# Side-chain requirements for an antibody against a DUF7662 domain

The site on this DUF7662 domain-containing protein from Eubacteriales posed a mixed chemical problem: an antibody Fv had to cover hydrophobic helical residues bordered by charges while also meeting an acidic loop. All structures and outcomes below were computed, and none was measured in an experiment.

Target sequence: MGMPKGDKYIGLTRFLEKSNEDKLTLSFAQIESLIGDSLPLSAKVHRAFWSNTKTHSVAYGWMNANYRTIDVDLGNELITFKKS

Starting Fv: VH: EVQLVESGGGLVQPGGSLRLSCAASGFTFSSYSMSWVRQAPGKGLEWVSLILDVFDFTYYADSVKGRFTISRDNSKNTLYLQMNSLRAEDTAVYYCARAARIRSRLVMDVWGQGTLVTVSS VL: DIQMTQSPSSLSASVGDRVTITCQASQDIDNKLNWYQQKPGKAPKLLIYDASYLYTGVPSRFSGSGSGTDFTFTISSLQPEDIATYYCQQSYNFLWTFGQGTKVEIK

Folding the sequences together gives this model.
């Protein structure tokens, strides 16, 4: 029995739920601090990691707060979220 | 040497308020998350609150939510706990703790010696 | 809330004995479990993080293992200075919870 989907990323959900911003940009380091855990290597090298699909446990982190990713900047280590 | 020194404990009546302080030294205070943990006399440890080093985002145990407020002043290297609407069950030694990121996880690696809060008629 | 249950509540052992304490989580917490030592009248002190990693400066007689819901803390050879109460604590989410503690005494 594995970890429930989205539980690792609930810190990101909590932060986004309290945000009043229509759009915001977070660095990988800020996301790691918000979740209290490291992002896997795939988060740092594959744009698809950040796709808006419920088949990825990380996506529950922002989709449960009614946000979606709209920009993935791997070079600068930044992700932009927009309220859905 | 990393040090945390709590102050502000004392005797207070039910319904009263008290503000605890935790003076930090020997590390870059603003780079760390900080926590309060309490221990009622003769009892175990109970986590109270956490403030993250990013966005000063906060978490509270259900037993204190709405009554207690964690805050920090990075210019003074000081963590605070504002306690309102105090009850007898809030009687405890209150520890402040530094939460370090070790292997990507937050871990309370340094603790102060605690300050006693007694809530009694 | 994730509830943490320690066993036993207290134990008495001789110097040199192997001591085992268990901690059970009410749900799967992966390896996100820490162990603390609290000597009488003192603040808690971190011993083990992420179930099995020894914090810096902690003697090698202390160890931990487990994942999921069942965790074990071991003192391989009990020393007089190990008289303390030991607590497990989950860090699976930021609503941290502790076990009720295990008091360890010397016979």
């Amino acid at each position: 029995m594995g970890m429930p989907k989205g539980d690792k990323y609930i810190g990101l959900t909590r932060f986004l739920e309290k945000s009043n911003e229509d759009k915001l940009t977070l660095s990988f380091a800020q996301i790691e601090s918000l979740i209290g855990d490291s992002l896997p290597l795939s988060a740092k090298v594959h744009r698809a990691f950040w796709s808006n699909t419920k088949t990825h446990s990380v996506a529950y982190g922002w989709m449960n707060a009614n946000y979606r990713t709209i920009d993935v900047d791997l070079g600068n280590e930044l992700i932009t979220f927009k309220k859905s | 040497e990393v040090q945390l020194v709590e102050s502000g404990g004392g005797l207070v009546q039910p319904g009263g308020s008290l503000r605890l302080s935790c003076a930090a030294s020997g590390f870059t205070f603003s780079s760390y998350s900080m926590s309060w943990v309490r221990q009622a006399p003769g009892k175990g440890l109970e986590w109270v609150s956490l403030i993250l080093d990013v966005f000063d985002f906060t978490y509270y145990a259900d037993s204190v939510k709405g009554r207690f407020t964690i805050s920090r002043d990075n210019s003074k290297n000081t963590l605070y706990l504002q306690m309102n609407s105090l009850r007898a069950e809030d009687t405890a030694v209150y520890y402040c703790a530094r939460a370090a990121r070790i292997r990507s996880r937050l871990v309370m690696d340094v603790w102060g010696q605690g300050t006693l809060v007694t809530v009694s008629s | 809330d994730i509830q943490m249950t320690q066993s036993p509540s207290s134990l008495s052992a001789s110097v040199g004995d192997r001591v085992t304490i268990t901690c059970q989580a009410s749900q799967d917490i992966d390896n996100k479990l820490n162990w603390y030592q609290q000597k009488p009248g003192k603040a808690p002190k971190l011993l083990i993080y992420d179930a099995s990693y020894l914090y810096t400066g902690v003697p090698s007689r202390f160890s931990g293992s487990g994942s999921g819901t069942d965790f074990t803390f071991t003192i391989s050879s009990l020393q007089p200075e190990d008289i303390a109460t030991y607590y497990c604590q989950q860090s699976y989410n930021f609503l941290w919870t502790f076990g009720q503690g295990t008091k360890v005494e010397i016979k």

Numbering runs sequentially along each chain. Initially, heavy-chain CDR-H2 covered target F15, L26 and L34, CDR-H3 engaged target E32, D37 and S38, and the light chain reached target D7 and I35 through D37. Each design added paired substitutions to the template, the best design so far, and was compared with it.

## The heavy-chain loops and CDR-L3

Following heavy-chain F57->N and S104->L, the predicted complex was much less stable. F57 had rested against target R14, F15 and K18, while S104 had shared a backbone hydrogen bond with target D37. The variant could not be placed reliably, so lost aromatic surface and crowding by leucine remained only possible causes.

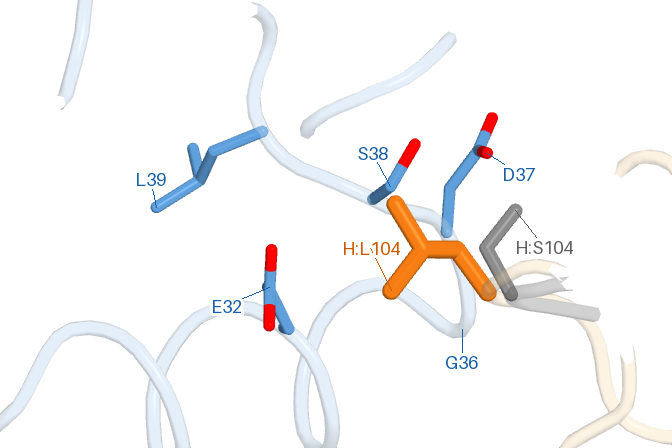
Heavy-chain S104->L overlaid on the template pose near target D37 and S38, with the old side chain gray, the new one orange and target residues blue. Throughout, dashed lines are the polar contacts of just the one model drawn; a bond that most other predictions lack is treated as absent in the text.

Predicted affinity with heavy-chain I102->L and R105->K was compromised. Position 102 had no consistent target contact in either form. Lysine preserved the salt bridge from position 105 to target D37, but light-chain K32 lost its own bridge there. Conserving charge may therefore not have conserved the arrangement around this carboxylate.

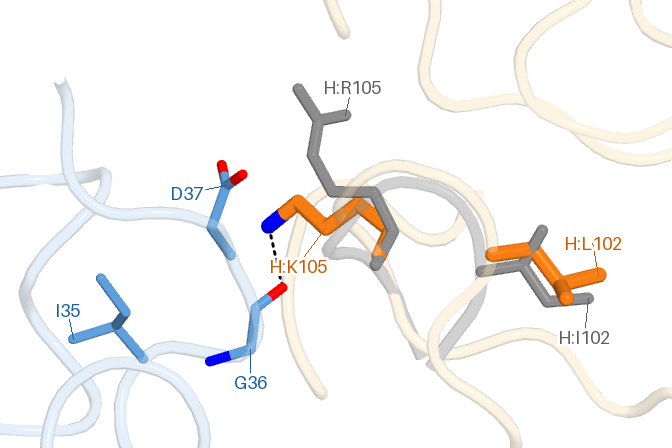
Heavy-chain R105->K and I102->L with target I35, G36 and D37.

Heavy-chain V54->Y and light-chain Y92->K modified the binder next, and its expected affinity fell sharply. V54 had touched target S33 and L34, and Y92 had lain against target D7. No dependable binding mode emerged. Tyrosine may have been too large for the valine site, although the lysine could also have contributed.

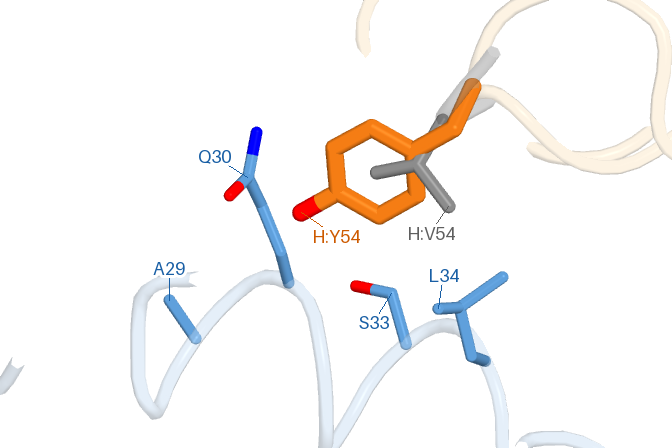
Heavy-chain V54->Y overlaid on the template pose beside target Q30, S33 and L34.

As a result of heavy-chain L106->I and light-chain F94->K, computed affinity decreased greatly. L106 had made no persistent contact, whereas F94 had covered target I35 and G36. The new placement was uncertain, but a charged amine would plausibly suit that nonpolar surface less well than a ring.

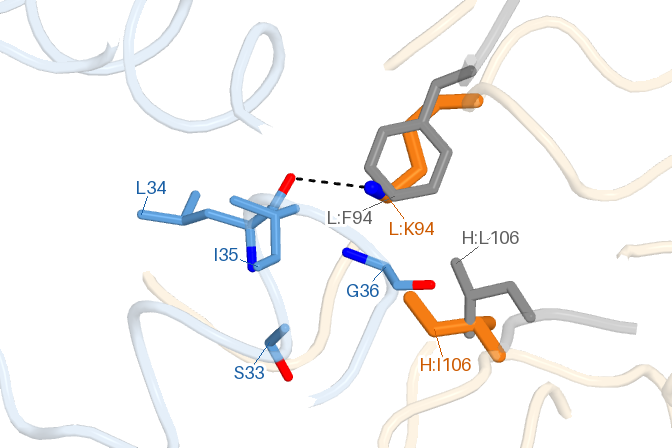
Light-chain F94->K and heavy-chain L106->I with target S33 through G36.

Following heavy-chain F57->L and light-chain Y92->F, the modelled complex was less stable. L57 retained target F15 but no longer reached R14 or K18, whose long side chains can lie against an aromatic face. F92 spread across target G6, D7 and K8, and heavy-chain S104 gained a hydrogen bond to target S38, apparently without compensating.

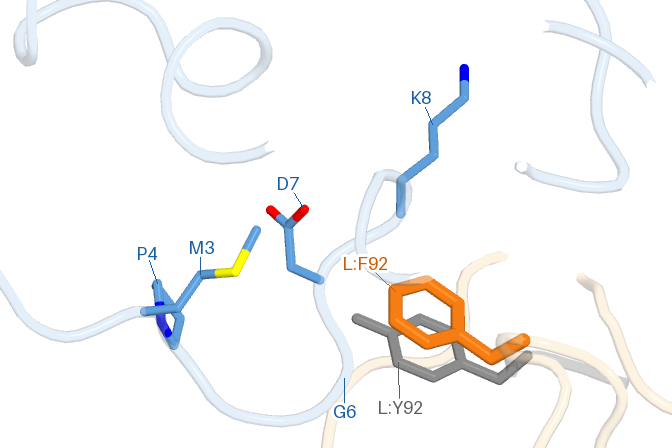
Light-chain Y92->F near target G6, D7 and K8.

Predicted affinity with heavy-chain D53->P and light-chain Y92->F was severely compromised. Proline lost the marginal contact with target S33, and nearby heavy-chain F55 lost target L34. F92 touched target D7 and K8, and heavy-chain Y59 gained a hydrogen bond to the target G11 backbone. Proline's restricted backbone may have distorted CDR-H2 enough to outweigh these additions.

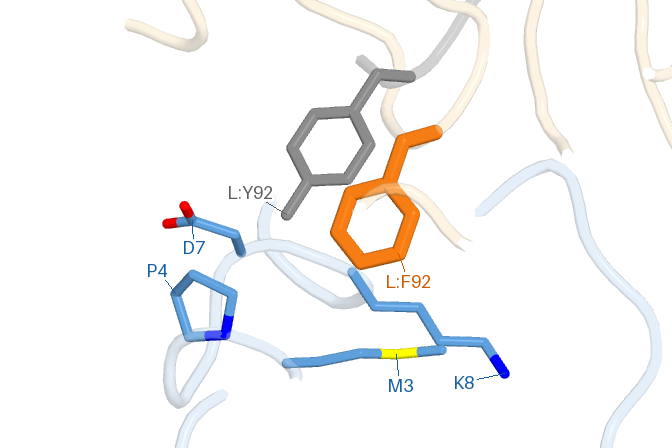
Light-chain Y92->F with target M3, P4, D7 and K8.

When heavy-chain F55->K and light-chain D28->T were introduced, expected affinity fell steeply. F55 had nestled among target F15, L26, Q30 and L34, while D28 had no regular target partner. The variant had no reliable orientation, possibly because placing a charge in this largely hydrophobic patch was costly.

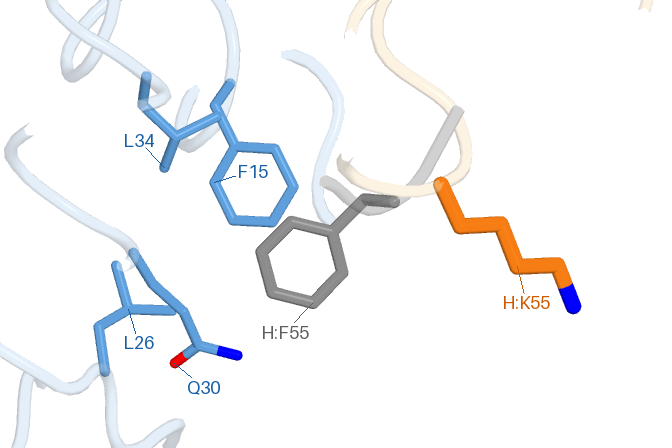
Heavy-chain F55->K overlaid on the template pose among target F15, L26, Q30 and L34.

## Around target D37 and D7

As a result of heavy-chain R105->Q and light-chain Y92->F, computed affinity decreased markedly. R105 had formed a salt bridge with target D37, which neutral glutamine cannot reproduce, and Y92 had contacted target D7. The new contacts could not be established. Other F92 designs had retained a defined placement, which pointed tentatively to the missing arginine.

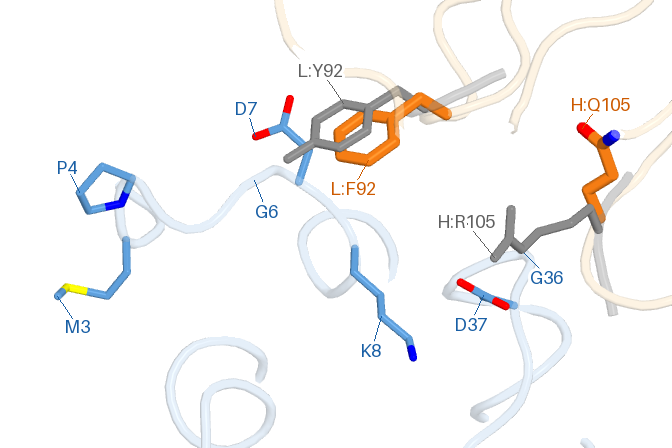
Light-chain Y92->F and heavy-chain R105->Q with target D7, K8, G36 and D37.

Following heavy-chain S104->G and light-chain Y92->T, the predicted complex was more stable, and this design became the template. G104 kept the backbone hydrogen bond to target D37 while giving up serine's packing against D37 and S38. T92 left target D7 and only grazed G6, and light-chain N93 gained contact with target I10. Smaller residues may have let both loops settle more comfortably, but neither substitution was tested alone.

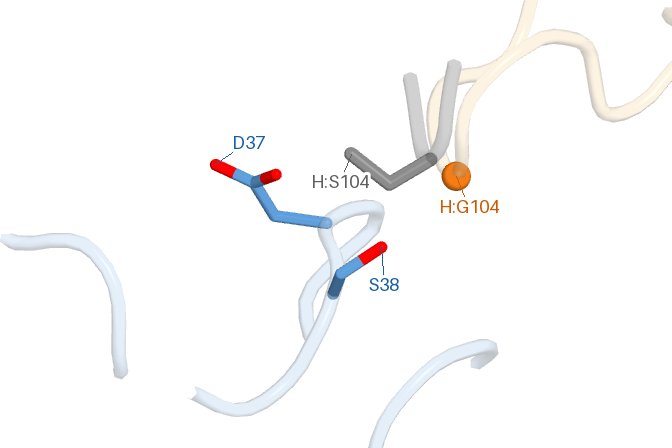
Heavy-chain S104->G beside target D37 and S38.

## The aromatic contacts on the helices

Predicted affinity with heavy-chain F57->W and light-chain F94->R was greatly compromised. F57 had fitted against target R14, F15 and K18, and F94 against target L34, I35 and G36. With no trustworthy structure, an oversized indole could not be distinguished from a charge on nonpolar surface as the cause.

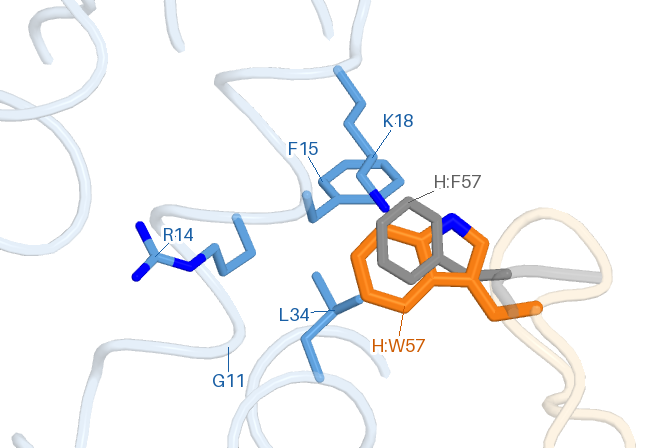
Heavy-chain F57->W near target R14, F15 and K18.

Heavy-chain F55->D and Y59->Q altered CDR-H2, and expected affinity fell sharply. These substitutions removed the rings that had met the target's F15 and L34 patch and its R14, respectively. The resulting geometry was unresolved, but stripping water from aspartate to bury it would probably be unfavorable.

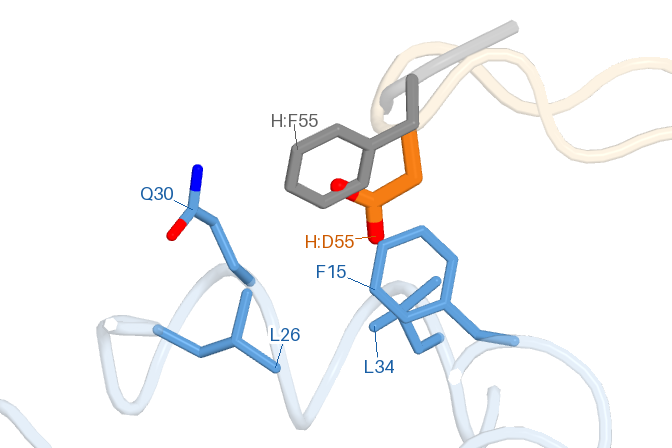
Heavy-chain F55->D overlaid on the template pose with target F15, L26, Q30 and L34.

## CDR-H3 and CDR-L3

As a result of heavy-chain G104->S and light-chain T92->F, computed affinity decreased substantially. Serine again lay against target D37 and S38 and hydrogen-bonded to D37, though no longer backbone to backbone. F92 lost threonine's faint contact with target G6. Light-chain N93 also left target I10, and light-chain K32 lost its D37 salt bridge. This was consistent with a preference for the smaller pair.

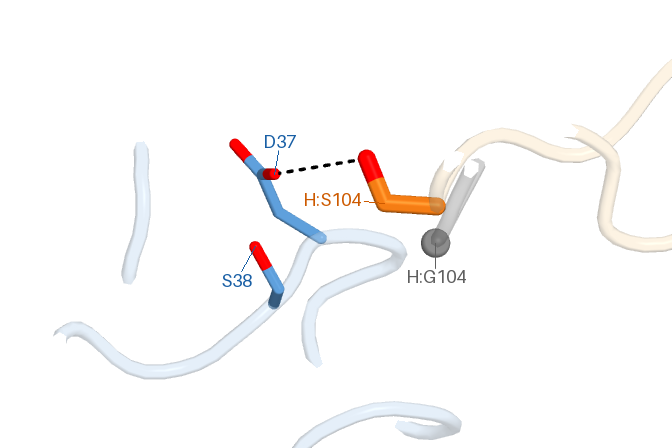
Heavy-chain G104->S beside target D37 and S38.

Following heavy-chain L106->Y and light-chain L95->D, the modelled complex was much more stable, and this design became the template. Where leucine had lacked a steady partner, Y106 lay against target S33 and G36 and hydrogen-bonded to the S33 backbone. L95 had brushed target R14, whereas D95 made no lasting contact.

Heavy-chain R101 exchanged its salt bridge with target E32 for a hydrogen bond to the D37 backbone. Light-chain F94 gained target G11 and lost G36, and light-chain K32 lost its D37 bridge. Tyrosine's ring and hydroxyl offered the most direct explanation, although a contribution from D95 could not be excluded.

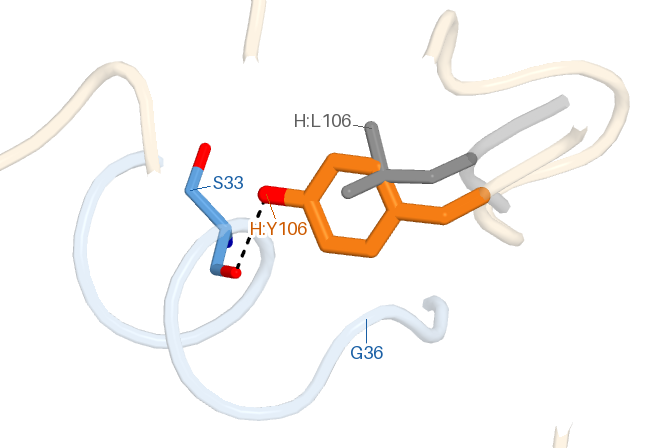
Heavy-chain L106->Y with target S33 and G36.

With heavy-chain Y106->Q and light-chain N93->D, expected affinity fell steeply. Q106 only skimmed target S33, losing the backbone hydrogen bond and the G36 contact, and heavy-chain R101 lost its hold on target E32 and D37. D93 kept target I10 and added a hydrogen bond to the G6 backbone. A flexible polar side chain apparently could not replace tyrosine, though D93 may have carried its own cost near target D7.

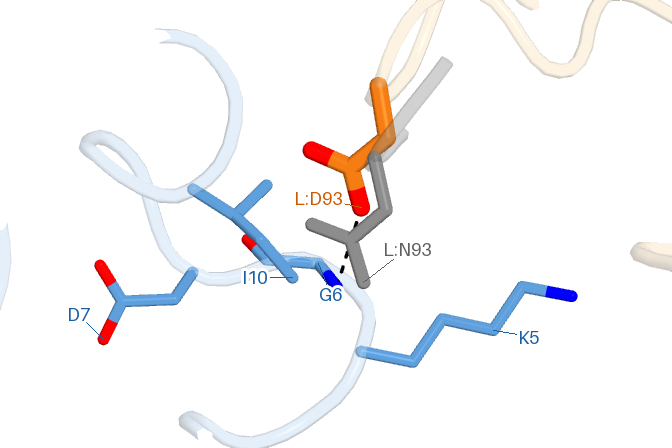
Light-chain N93->D near target G6, D7 and I10.

## CDR-H2 and the charged periphery

As a result of heavy-chain F55->L and G104->E, computed affinity decreased greatly. L55 touched target F15 but no longer L26, Q30 or L34. E104 kept the backbone bond to target D37 and added packing there, yet brought its negative charge close to target E32. Poorer filling and repulsion may both have contributed.

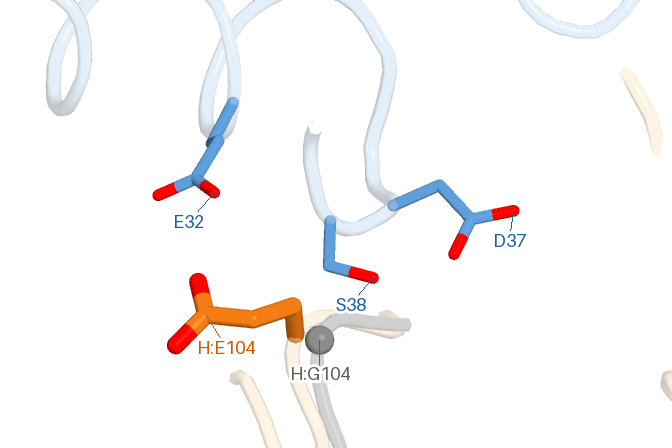
Heavy-chain G104->E with target E32, D37 and S38.

Following heavy-chain L52->F and light-chain K32->T, the predicted complex was far less stable. L52 had sat against target L34, while K32 had only marginal contact with target D37 in this template. No convincing placement was found, leaving crowding by the larger ring a plausible but unconfirmed cause.

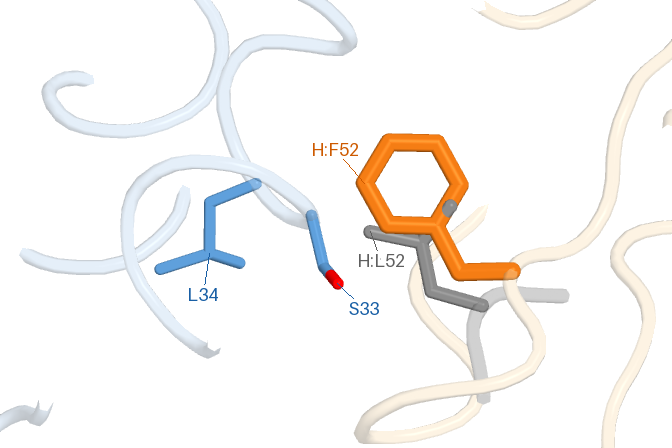
Heavy-chain L52->F beside target S33 and L34.

Predicted affinity with heavy-chain F55->L and light-chain D30->A was compromised. Leucine again retained only target F15, while position 30 had no steady contact before or after. Light-chain K32 regained its salt bridge to target D37 without offsetting the loss. The decline was milder than when F55->L accompanied G104->E, suggesting that the glutamate had imposed an additional penalty.

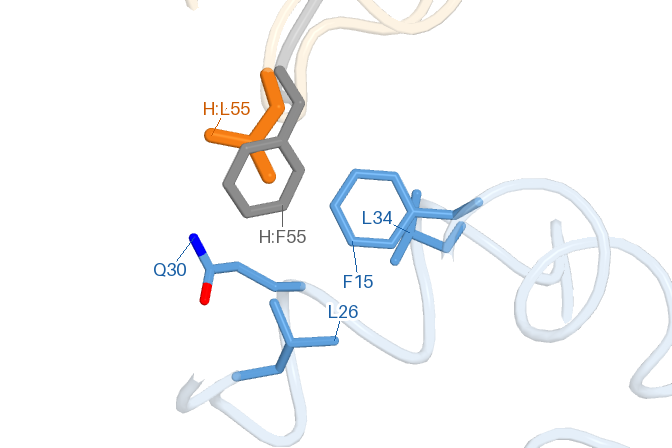
Heavy-chain F55->L among target F15, L26, Q30 and L34.

## The complete interface

The best design carried heavy-chain S104->G and L106->Y with light-chain Y92->T and L95->D. Its interface was modelled with confidence, and its predicted affinity was far above that of the starting Fv.

Final Fv: VH: EVQLVESGGGLVQPGGSLRLSCAASGFTFSSYSMSWVRQAPGKGLEWVSLILDVFDFTYYADSVKGRFTISRDNSKNTLYLQMNSLRAEDTAVYYCARAARIRGRYVMDVWGQGTLVTVSS VL: DIQMTQSPSSLSASVGDRVTITCQASQDIDNKLNWYQQKPGKAPKLLIYDASYLYTGVPSRFSGSGSGTDFTFTISSLQPEDIATYYCQQSTNFDWTFGQGTKVEIK

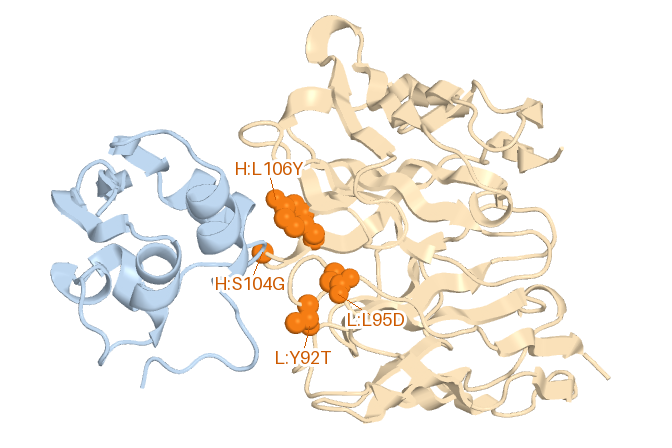
The final complex, with the target pale blue, the binder pale orange and side chains that differ from the start as orange spheres.

On the target helices, the predictions favored phenylalanine at heavy-chain 55 and 57 and light-chain 94, supported by heavy-chain L52, V54 and Y59. Around target S33 through D37, they favored heavy-chain G104 for backbone pairing, R105 for the salt bridge and Y106 for combined packing and hydrogen bonding, with R101 alongside. On the light chain, they favored a small T92 beside N93, which reached target I10.

Because substitutions came in pairs, these individual preferences remained inferences. The predictions disfavored designs that put charged or smaller residues at the phenylalanine sites, larger rings at heavy-chain 52, 54 or 57, proline at heavy-chain 53, or an acidic side chain near target E32.